# Editing a nanobody against a Methanobrevibacter DUF4268 protein

The target, a DUF4268 domain-containing protein from Methanobrevibacter, or possibly one domain of it: MASEKTVKRLQYEYWRKLNVVLIDDYPDFKPKMVKGNAYYLPLGNKFARISMSVNSIKKIQECKIIISHKQGLYNYLEQNKEQIENMVGIKLNWECKSDGNSYIGLFKYFDIVDEENWDDAIKWHLDIASMLFTEFSIWISMY

The starting nanobody: DVQLQASGGGSVQAGGSLRLSCVASQNVSSFILIGWYRQVPGSQRERVALIVDGEPDYAGSVEGRFTISRDNAKNSIYLQMNNLKPEDSAVYYCRAFRGGDYWGQGTQVTVSS

Predicted structure:
């Protein structure tokens, strides 16, 4: 079991390495310095953003849209779920929480201490973020 | 920049088979999503068969009849279409996604009864 201090260092290094890949191959996104467990990307609406995250306890990576306190936007997107998933090409997890936040995304096994897997994990994060950005930007712009 | 060239379409009688090919200008194993959509006039493109994060995924209407595969050495993906039905008639497009969304020009499949 890695210490909390070690995990925080690895998270910081993971996002730094992710920024290098982002600059080279993902023109829709701009790099930023991130120290926590989540990297946020804009989605063209003040109530919605993309989150790339690592959970070292559950050993998952996640990439999701977070809709903050805007049930109408979530309902609009969910009503078009089949069309959205058809064009994204992947079935997504759709979740509306009682705290006023809603989530649309994917997760996958990932243990950040296994540094040999970082290249694949980074690619997954950025590819899923780009797929969500590409399709959901269109739908959100029509809301 | 990725370019995709689809081929192998044609006319066939119901119950027949066709094999579609899509040649990519880059390594096909590098895409998070690569595969086939189809479109009839007046409708949205619909998912047919994809390789998503390395795993094949099929639309219910084609499962058991169509098989997607890839050949990394030839930068190609294939769609083997068996037991074709008239409702499979469409323009088939290959698609790839890696930081960007790339589509081929399509190849027509026509299945006559």
């Amino acid at each position: 079991m890695a210490s909390e201090k070690t995990v925080k260092r690895l998270q910081y290094e993971y996002w730094r390495k992710l920024n290098v890949v982002l600059i080279d191959d993902y023109p829709d996104f701009k790099p930023k310095m991130v120290k926590g467990n989540a990297y946020y990307l804009p989605l063209g609406n003040k109530f919605a953003r993309i989150s790339m995250s690592v959970n070292s306890i559950k050993k998952i990576q996640e990439c999701k849209i977070i809709i903050s306190h805007k049930q109408g936007l979530y309902n609009y997107l969910e009503q078009n779920k089949e069309q959205i998933e058809n064009m994204v090409g992947i079935k997504l997890n759709w979740e509306c929480k009682s705290d006023g936040n809603s989530y649309i995304g994917l997760f996958k096994y990932f243990d950040i201490v296994d540094e040999e897997n970082w290249d694949d994990a980074i690619k997954w994060h950025l590819d899923i973020a780009s797929m969500l950005f590409t399709e959901f930007s269109i739908w959100i712009s029509m809301y | 920049d990725v370019q995709l060239q689809a081929s192998g379409g044609g006319s066939v009688q119901a119950g027949g088979s066709l094999r579609l090919s899509c040649v990519a200008s880059q390594n096909v194993s590098s895409f998070i999503l690569i595969g086939w959509y189809r479109q009839v006039p007046g409708s949205q493109r619909e998912r047919v068969a994809l390789i998503v994060d390395g795993e094949p995924d099929y639309a219910g209407s084609v499962e058991g009849r169509f098989t997607i595969s890839r050949d990394n050495a030839k930068n190609s993906i294939y769609l083997q279409m068996n037991n074709l039905k008239p409702e499979d008639s469409a323009v088939y497009y290959c698609r790839a996604f890696r930081g960007g969304d790339y589509w081929g020009q399509g190849t027509q499949v026509t299945v006559s009864s």

Residues are numbered sequentially along each chain, without an antibody numbering scheme. The site is mostly helical, spanning the target's Q83 to I90 and K123 to E135, with D25 and Y26 alongside. The binder's CDR1 and CDR3 meet near target M131, CDR2 lies by target G89 and I90, and the framework hydrogen-bonds to target N86.

All structures and binding effects here are model predictions, and experiments might show something different. Each variant is compared with the working design, the best one so far.

## CDR3 and CDR1 along the target helix

G99->A renders the binder more potent in the prediction. The glycine offers a backbone hydrogen bond to target S130, and alanine keeps it while adding a methyl group against target Y26. Binder Y37 also gains a hydrogen bond to the backbone of target M87. The extra packing probably helps, as may a stiffer loop, and A99 enters the working design.

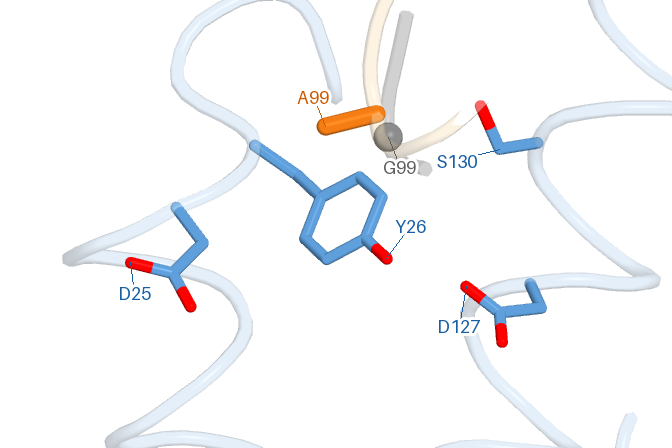
G99->A near target D25, Y26, D127 and S130, with the old side chain gray, the new one orange and target residues blue. The close-ups each come from a single predicted structure, whose polar contacts are dashed; only those that persist from model to model count as bonds in the text.

Within the binder, L33->I + F97->L sharply decreases predicted affinity. In the working design both residues rest on target M131, and F97 also covers target S130 and T134. The variant has no dependable pose, so its contacts cannot be read, and the loss cannot be divided between the edits. Both are dropped.

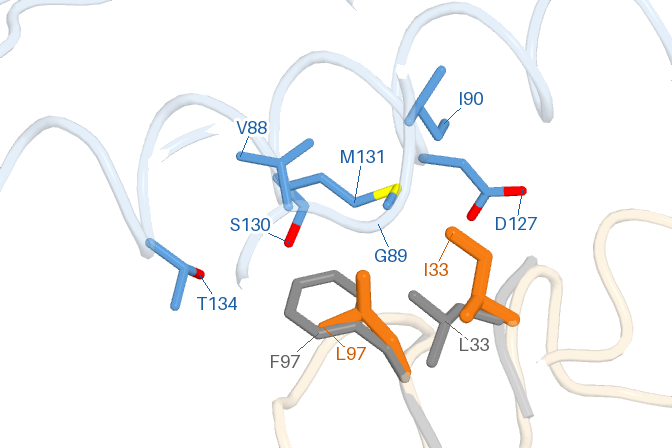
L33->I + F97->L, laid onto the earlier design's pose, near target V88 to I90, S130, M131 and T134.

Modelling F97->I + A99->L suggests far poorer binding. It replaces the flat ring over target M131 with a branched chain and enlarges the side chain beside target Y26. The model again cannot place the binder reliably, and the pair is discarded.

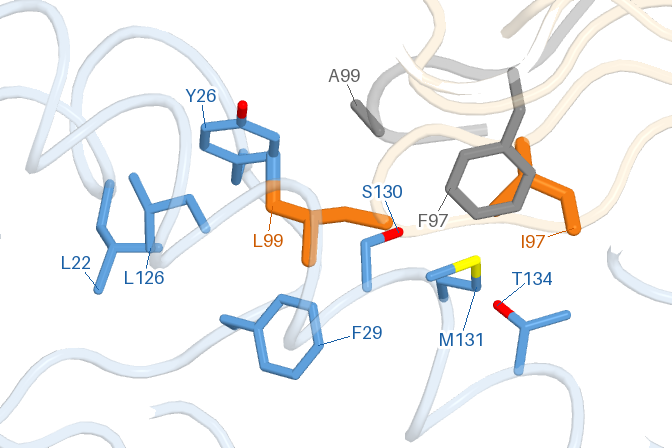
F97->I + A99->L near target Y26, S130, M131 and T134.

For L33->V, the model expects binding to fall steeply. Leucine reaches target M131, whereas the valine variant finds no convincing pose. Valine, like the isoleucine tried earlier, branches next to the backbone, so this position may need leucine's particular shape as well as its hydrophobicity. L33 stays.

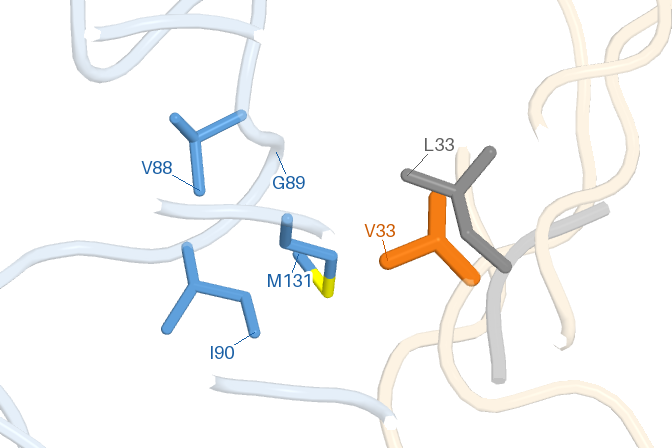
L33->V near target V88, G89, I90 and M131.

Predicted binding after A99->L is about the same. Leucine lies against target D25 as well as Y26, and binder R98 now touches target K123, but the backbone hydrogen bond to target S130 is lost. These changes may cancel, and A99 is retained. Since leucine is tolerated here, F97->I is the likelier cause of the earlier pair's loss.

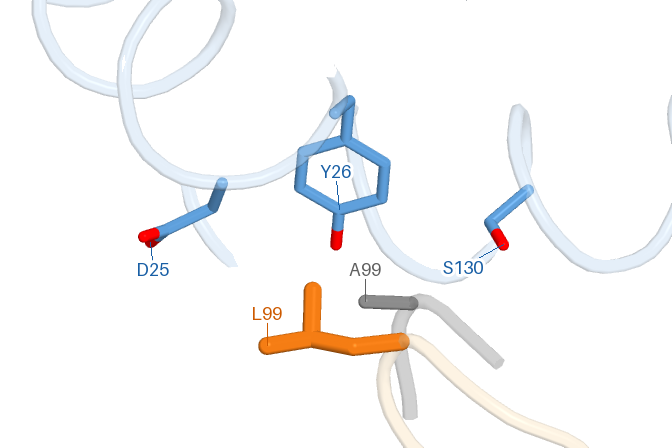
A99->L beside target D25, Y26 and S130.

I32->F renders the binder more potent, according to the model. Isoleucine sits on target D127 and M131, and phenylalanine keeps both while reaching target I128. In CDR2, V52 shifts from target I90 to G89, and L50 eases away from G89. The broader ring plausibly covers more of the nonpolar helix surface, and F32 is carried forward.

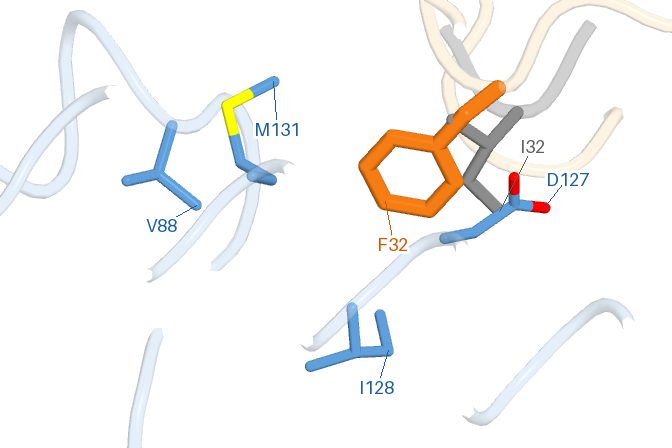
I32->F near target V88, D127, I128 and M131.

## Around the M131 patch and CDR2

Within the binder, D101->G decreases predicted affinity. The aspartate only grazes target T134, and glycine makes no lasting contact. Elsewhere, binder R98 loses a salt bridge to target D25 and binder S30 loses its backbone hydrogen bond to target K123, while binder F32 and V52 reach target I90. The direct contact explains little, but another glycine may loosen CDR3. D101 stays.

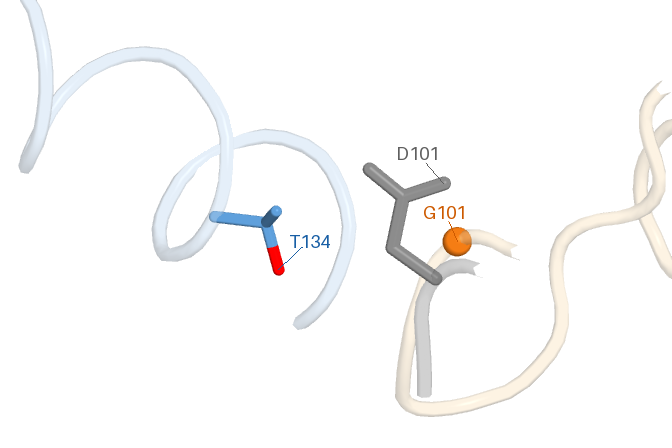
D101->G beside target T134.

Modelling F32->Y + D57->N suggests essentially unchanged binding. Tyrosine stays on target D127 and I128 but leaves M131. Asparagine hydrogen-bonds to the backbone of target G89, which the aspartate hardly reaches. Binder R45 and R47 lose their backbone hydrogen bonds to target N86, though R47 now leans on it. Gains and losses may balance, and neither edit is kept.

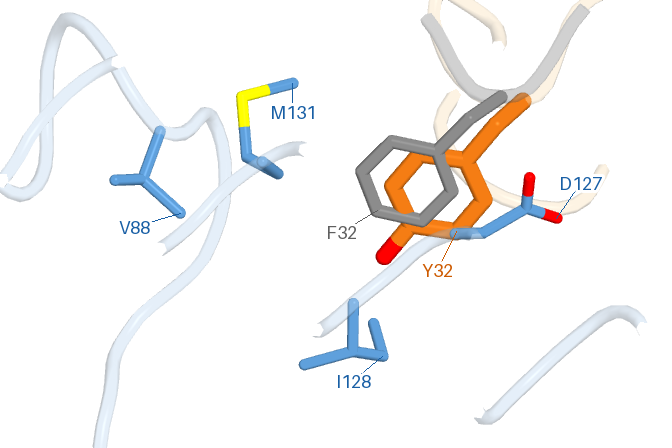
F32->Y near target V88, D127, I128 and M131.

For L50->Y + F97->L, the model expects binding to drop sharply. The pair puts a bulky ring where leucine only brushes target G89, and removes the ring over target S130, M131 and T134. No trustworthy pose results, so the part played by each edit is unclear. The working design is unchanged.

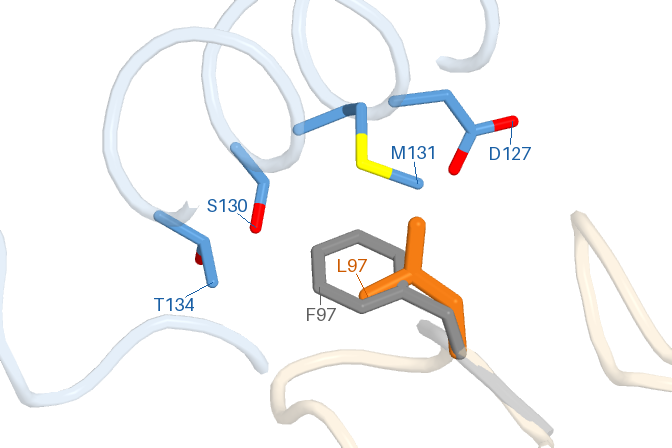
F97->L, with the variant laid onto the earlier design's pose, near target D127, S130, M131 and T134.

Predicted binding after F97->L alone is much weaker. Leucine still meets target M131 and T134 but no longer covers S130. Binder L33 slips from target M131 to V88, and binder R45 and R47 lose their backbone hydrogen bonds to target N86. The phenyl ring appears to seat the whole binder, which fits the large loss in every variant lacking it. F97 stays.

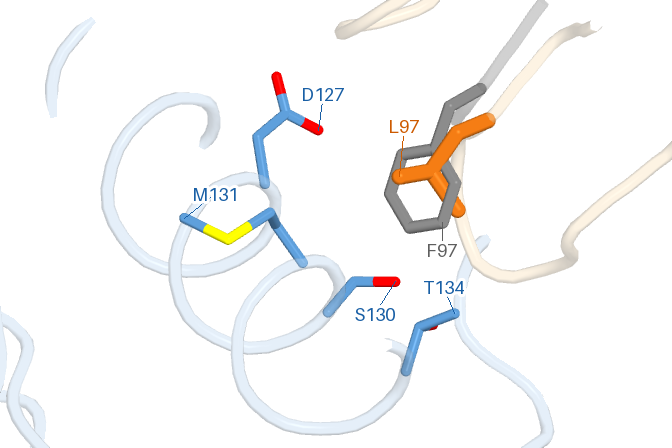
F97->L near target D127, S130, M131 and T134.

S30->D renders the binder neither more nor less potent in the prediction. Serine and aspartate make the same hydrogen bond to target K123. It is a backbone bond, and the added negative charge forms no salt bridge, which probably explains the indifference. S30 is retained.

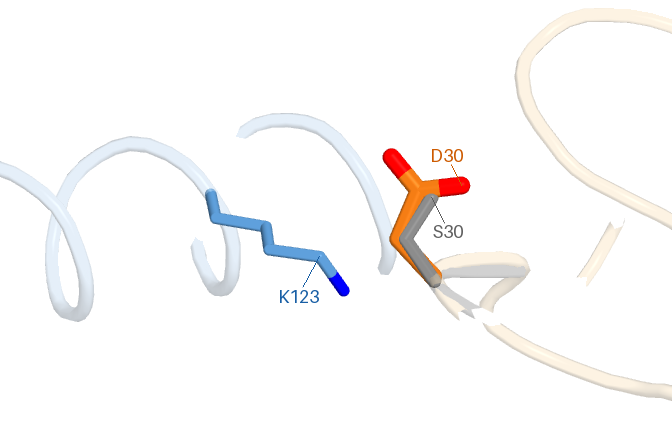
S30->D beside target K123.

Within the binder, D57->N on its own does not appreciably alter predicted affinity. Asparagine can donate a hydrogen bond where aspartate cannot, and it again finds the backbone of target G89. Binder R45 gains a backbone bond to target Q83, but the links from binder S30 to target K123 and from binder R98 to target D25 disappear. The trade seems even, and D57 stays.

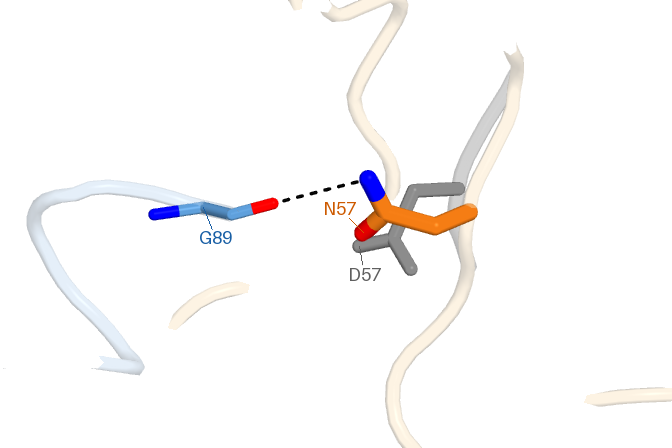
D57->N beside target G89.

Modelling R95->N suggests far poorer binding. The long arginine hydrogen-bonds to the backbone of target M87. With asparagine, the binder adopts a different pose in which this residue bonds to target R16 instead. Arginine's reach probably helps fix the original orientation, so R95 is kept.

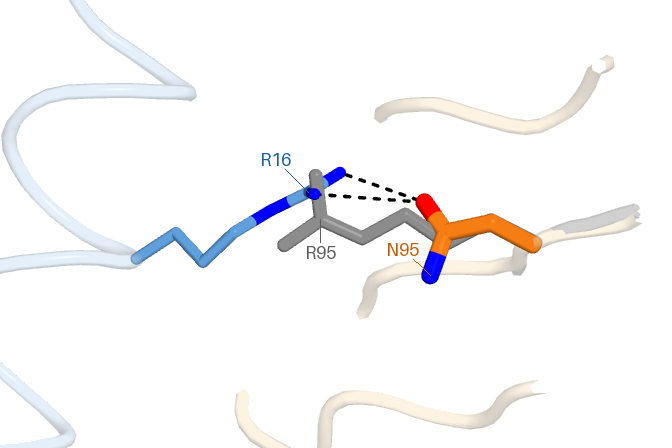
R95->N near target R16, with the old binder laid onto the new pose.

For V52->A, the model expects binding to fall a long way. Valine rests on target G89, while alanine only skims target I90. The binder's S30 also loses its bond to target K123, and its R98 loses the bridge to target D25. Those same losses accompany the neutral D57->N, so the missing bulk against the target loop is the likelier cause. V52 stays.

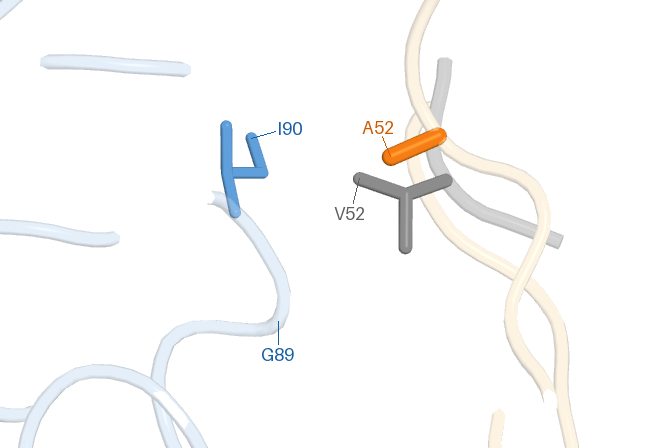
V52->A beside target G89 and I90.

## The D25 and Y26 edge and the G89 loop

Predicted binding after R98->Y + G100->I is stronger. Tyrosine replaces the salt bridge to target D25 with a hydrogen bond and packing against the same residue. Position 100 makes no persistent target contact as either glycine or isoleucine, while binder F32 and V52 both gain target I90. Tyrosine may fit this edge better, and isoleucine may restrain the loop, but neither is tested alone. Both join the working design.

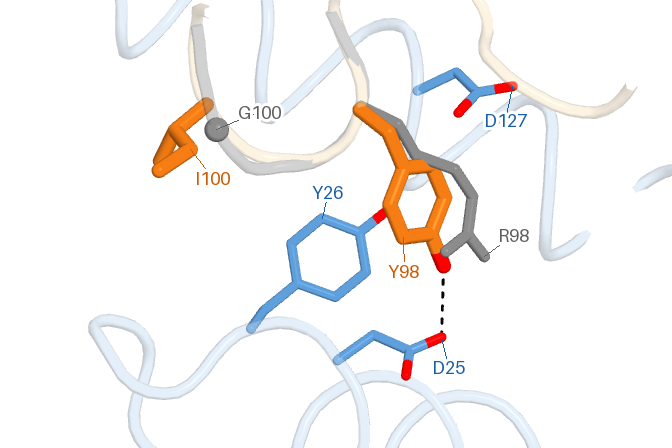
R98->Y + G100->I near target D25, Y26 and D127.

D57->N, in this new background, renders the binder about equally potent in the model. A glancing contact with target G89 once more becomes a hydrogen bond to its backbone, while binder F32 loses target I90. The bond is reproducible but brings no evident net benefit, so D57 remains.

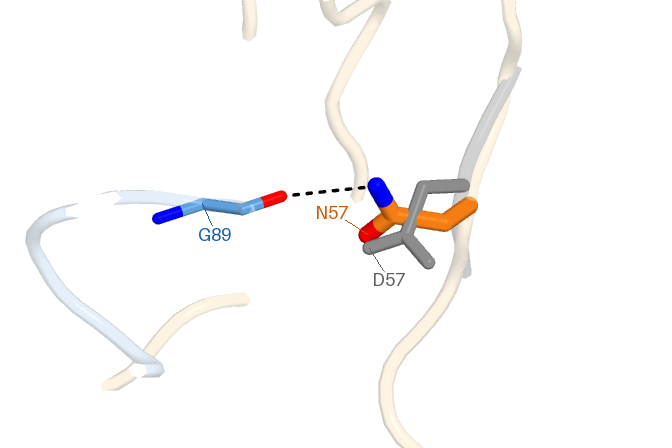
D57->N beside target G89 in the updated working design.

Within the binder, A99->P greatly decreases predicted affinity. Alanine sits against target Y26, and the proline variant cannot be positioned with any certainty. Size is an unlikely reason, since leucine is tolerated here. More probably, proline forces a backbone shape that does not suit CDR3. A99 stays.

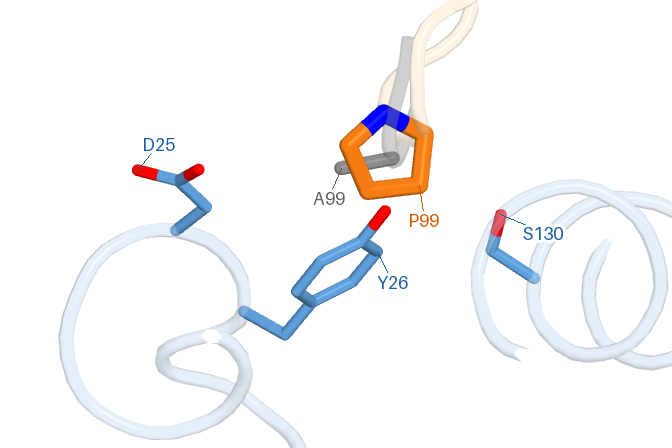
A99->P, laid onto the earlier design's pose, near target D25, Y26 and S130.

Modelling Y98->W suggests much poorer binding. Tryptophan still lies against target D25, but its hydrogen bond goes to target Y26 instead. Both tyrosine and the original arginine make a polar contact with D25, so losing it may matter, although the contacts do not fully account for so large a drop. Y98 is kept.

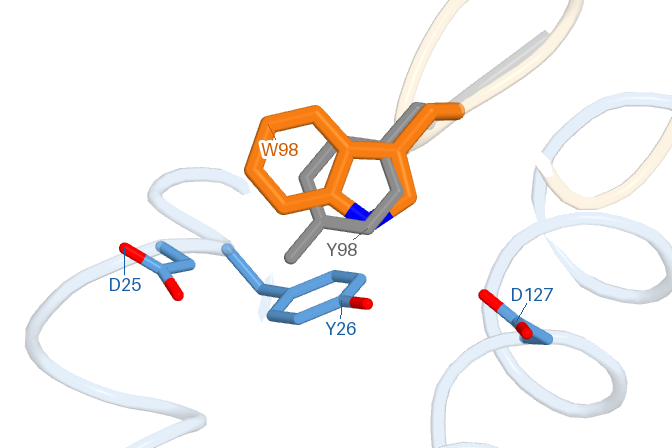
Y98->W near target D25, Y26 and D127.

## What the target asks of a binder

The best design overall carries I32->F + R98->Y + G99->A + G100->I. It is predicted to bind far better than the starting nanobody, with a confidently modelled interface.

Its sequence: DVQLQASGGGSVQAGGSLRLSCVASQNVSSFFLIGWYRQVPGSQRERVALIVDGEPDYAGSVEGRFTISRDNAKNSIYLQMNNLKPEDSAVYYCRAFYAIDYWGQGTQVTVSS

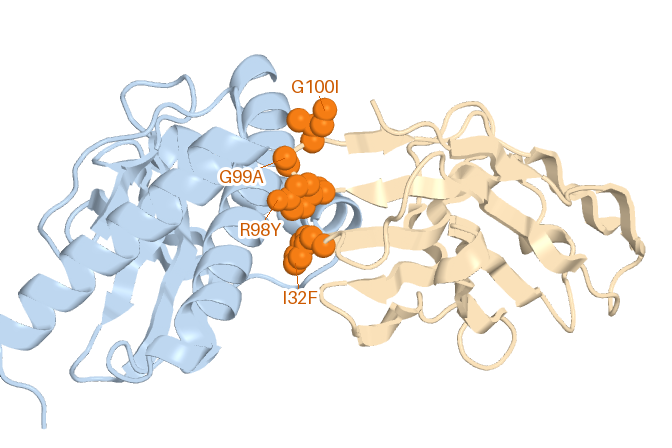
The final complex, with the target pale blue, the binder pale orange and the side chains that differ from the start as orange spheres.

The predictions favor a closely fitted hydrophobic cluster around target M131. In the binder, that means phenylalanine at 97 across target S130, M131 and T134, leucine at 33, and a ring at 32, where phenylalanine reaches target I90, D127, I128 and M131. Beside this cluster, binder V52 supplies bulk against target G89 and I90, and binder R95 reaches the backbone of target M87 and forms a salt bridge with target E135. The framework's Y37, R45, R47 and W103, never edited, hold target N86 and M87.

At the target's D25 and Y26, the model prefers tyrosine at binder position 98 together with isoleucine at 100, and alanine at 99, where leucine adds nothing. The edits tried at binder positions 30 and 57 make little difference, even when they add a hydrogen bond.

The predictions argue against shrinking the binder's L33, V52, R95 or F97, and against tryptophan at 98, proline at 99 or glycine at 101. Keeping a side chain hydrophobic is not enough at this site, where modelled binding appears to depend on its length and shape as well.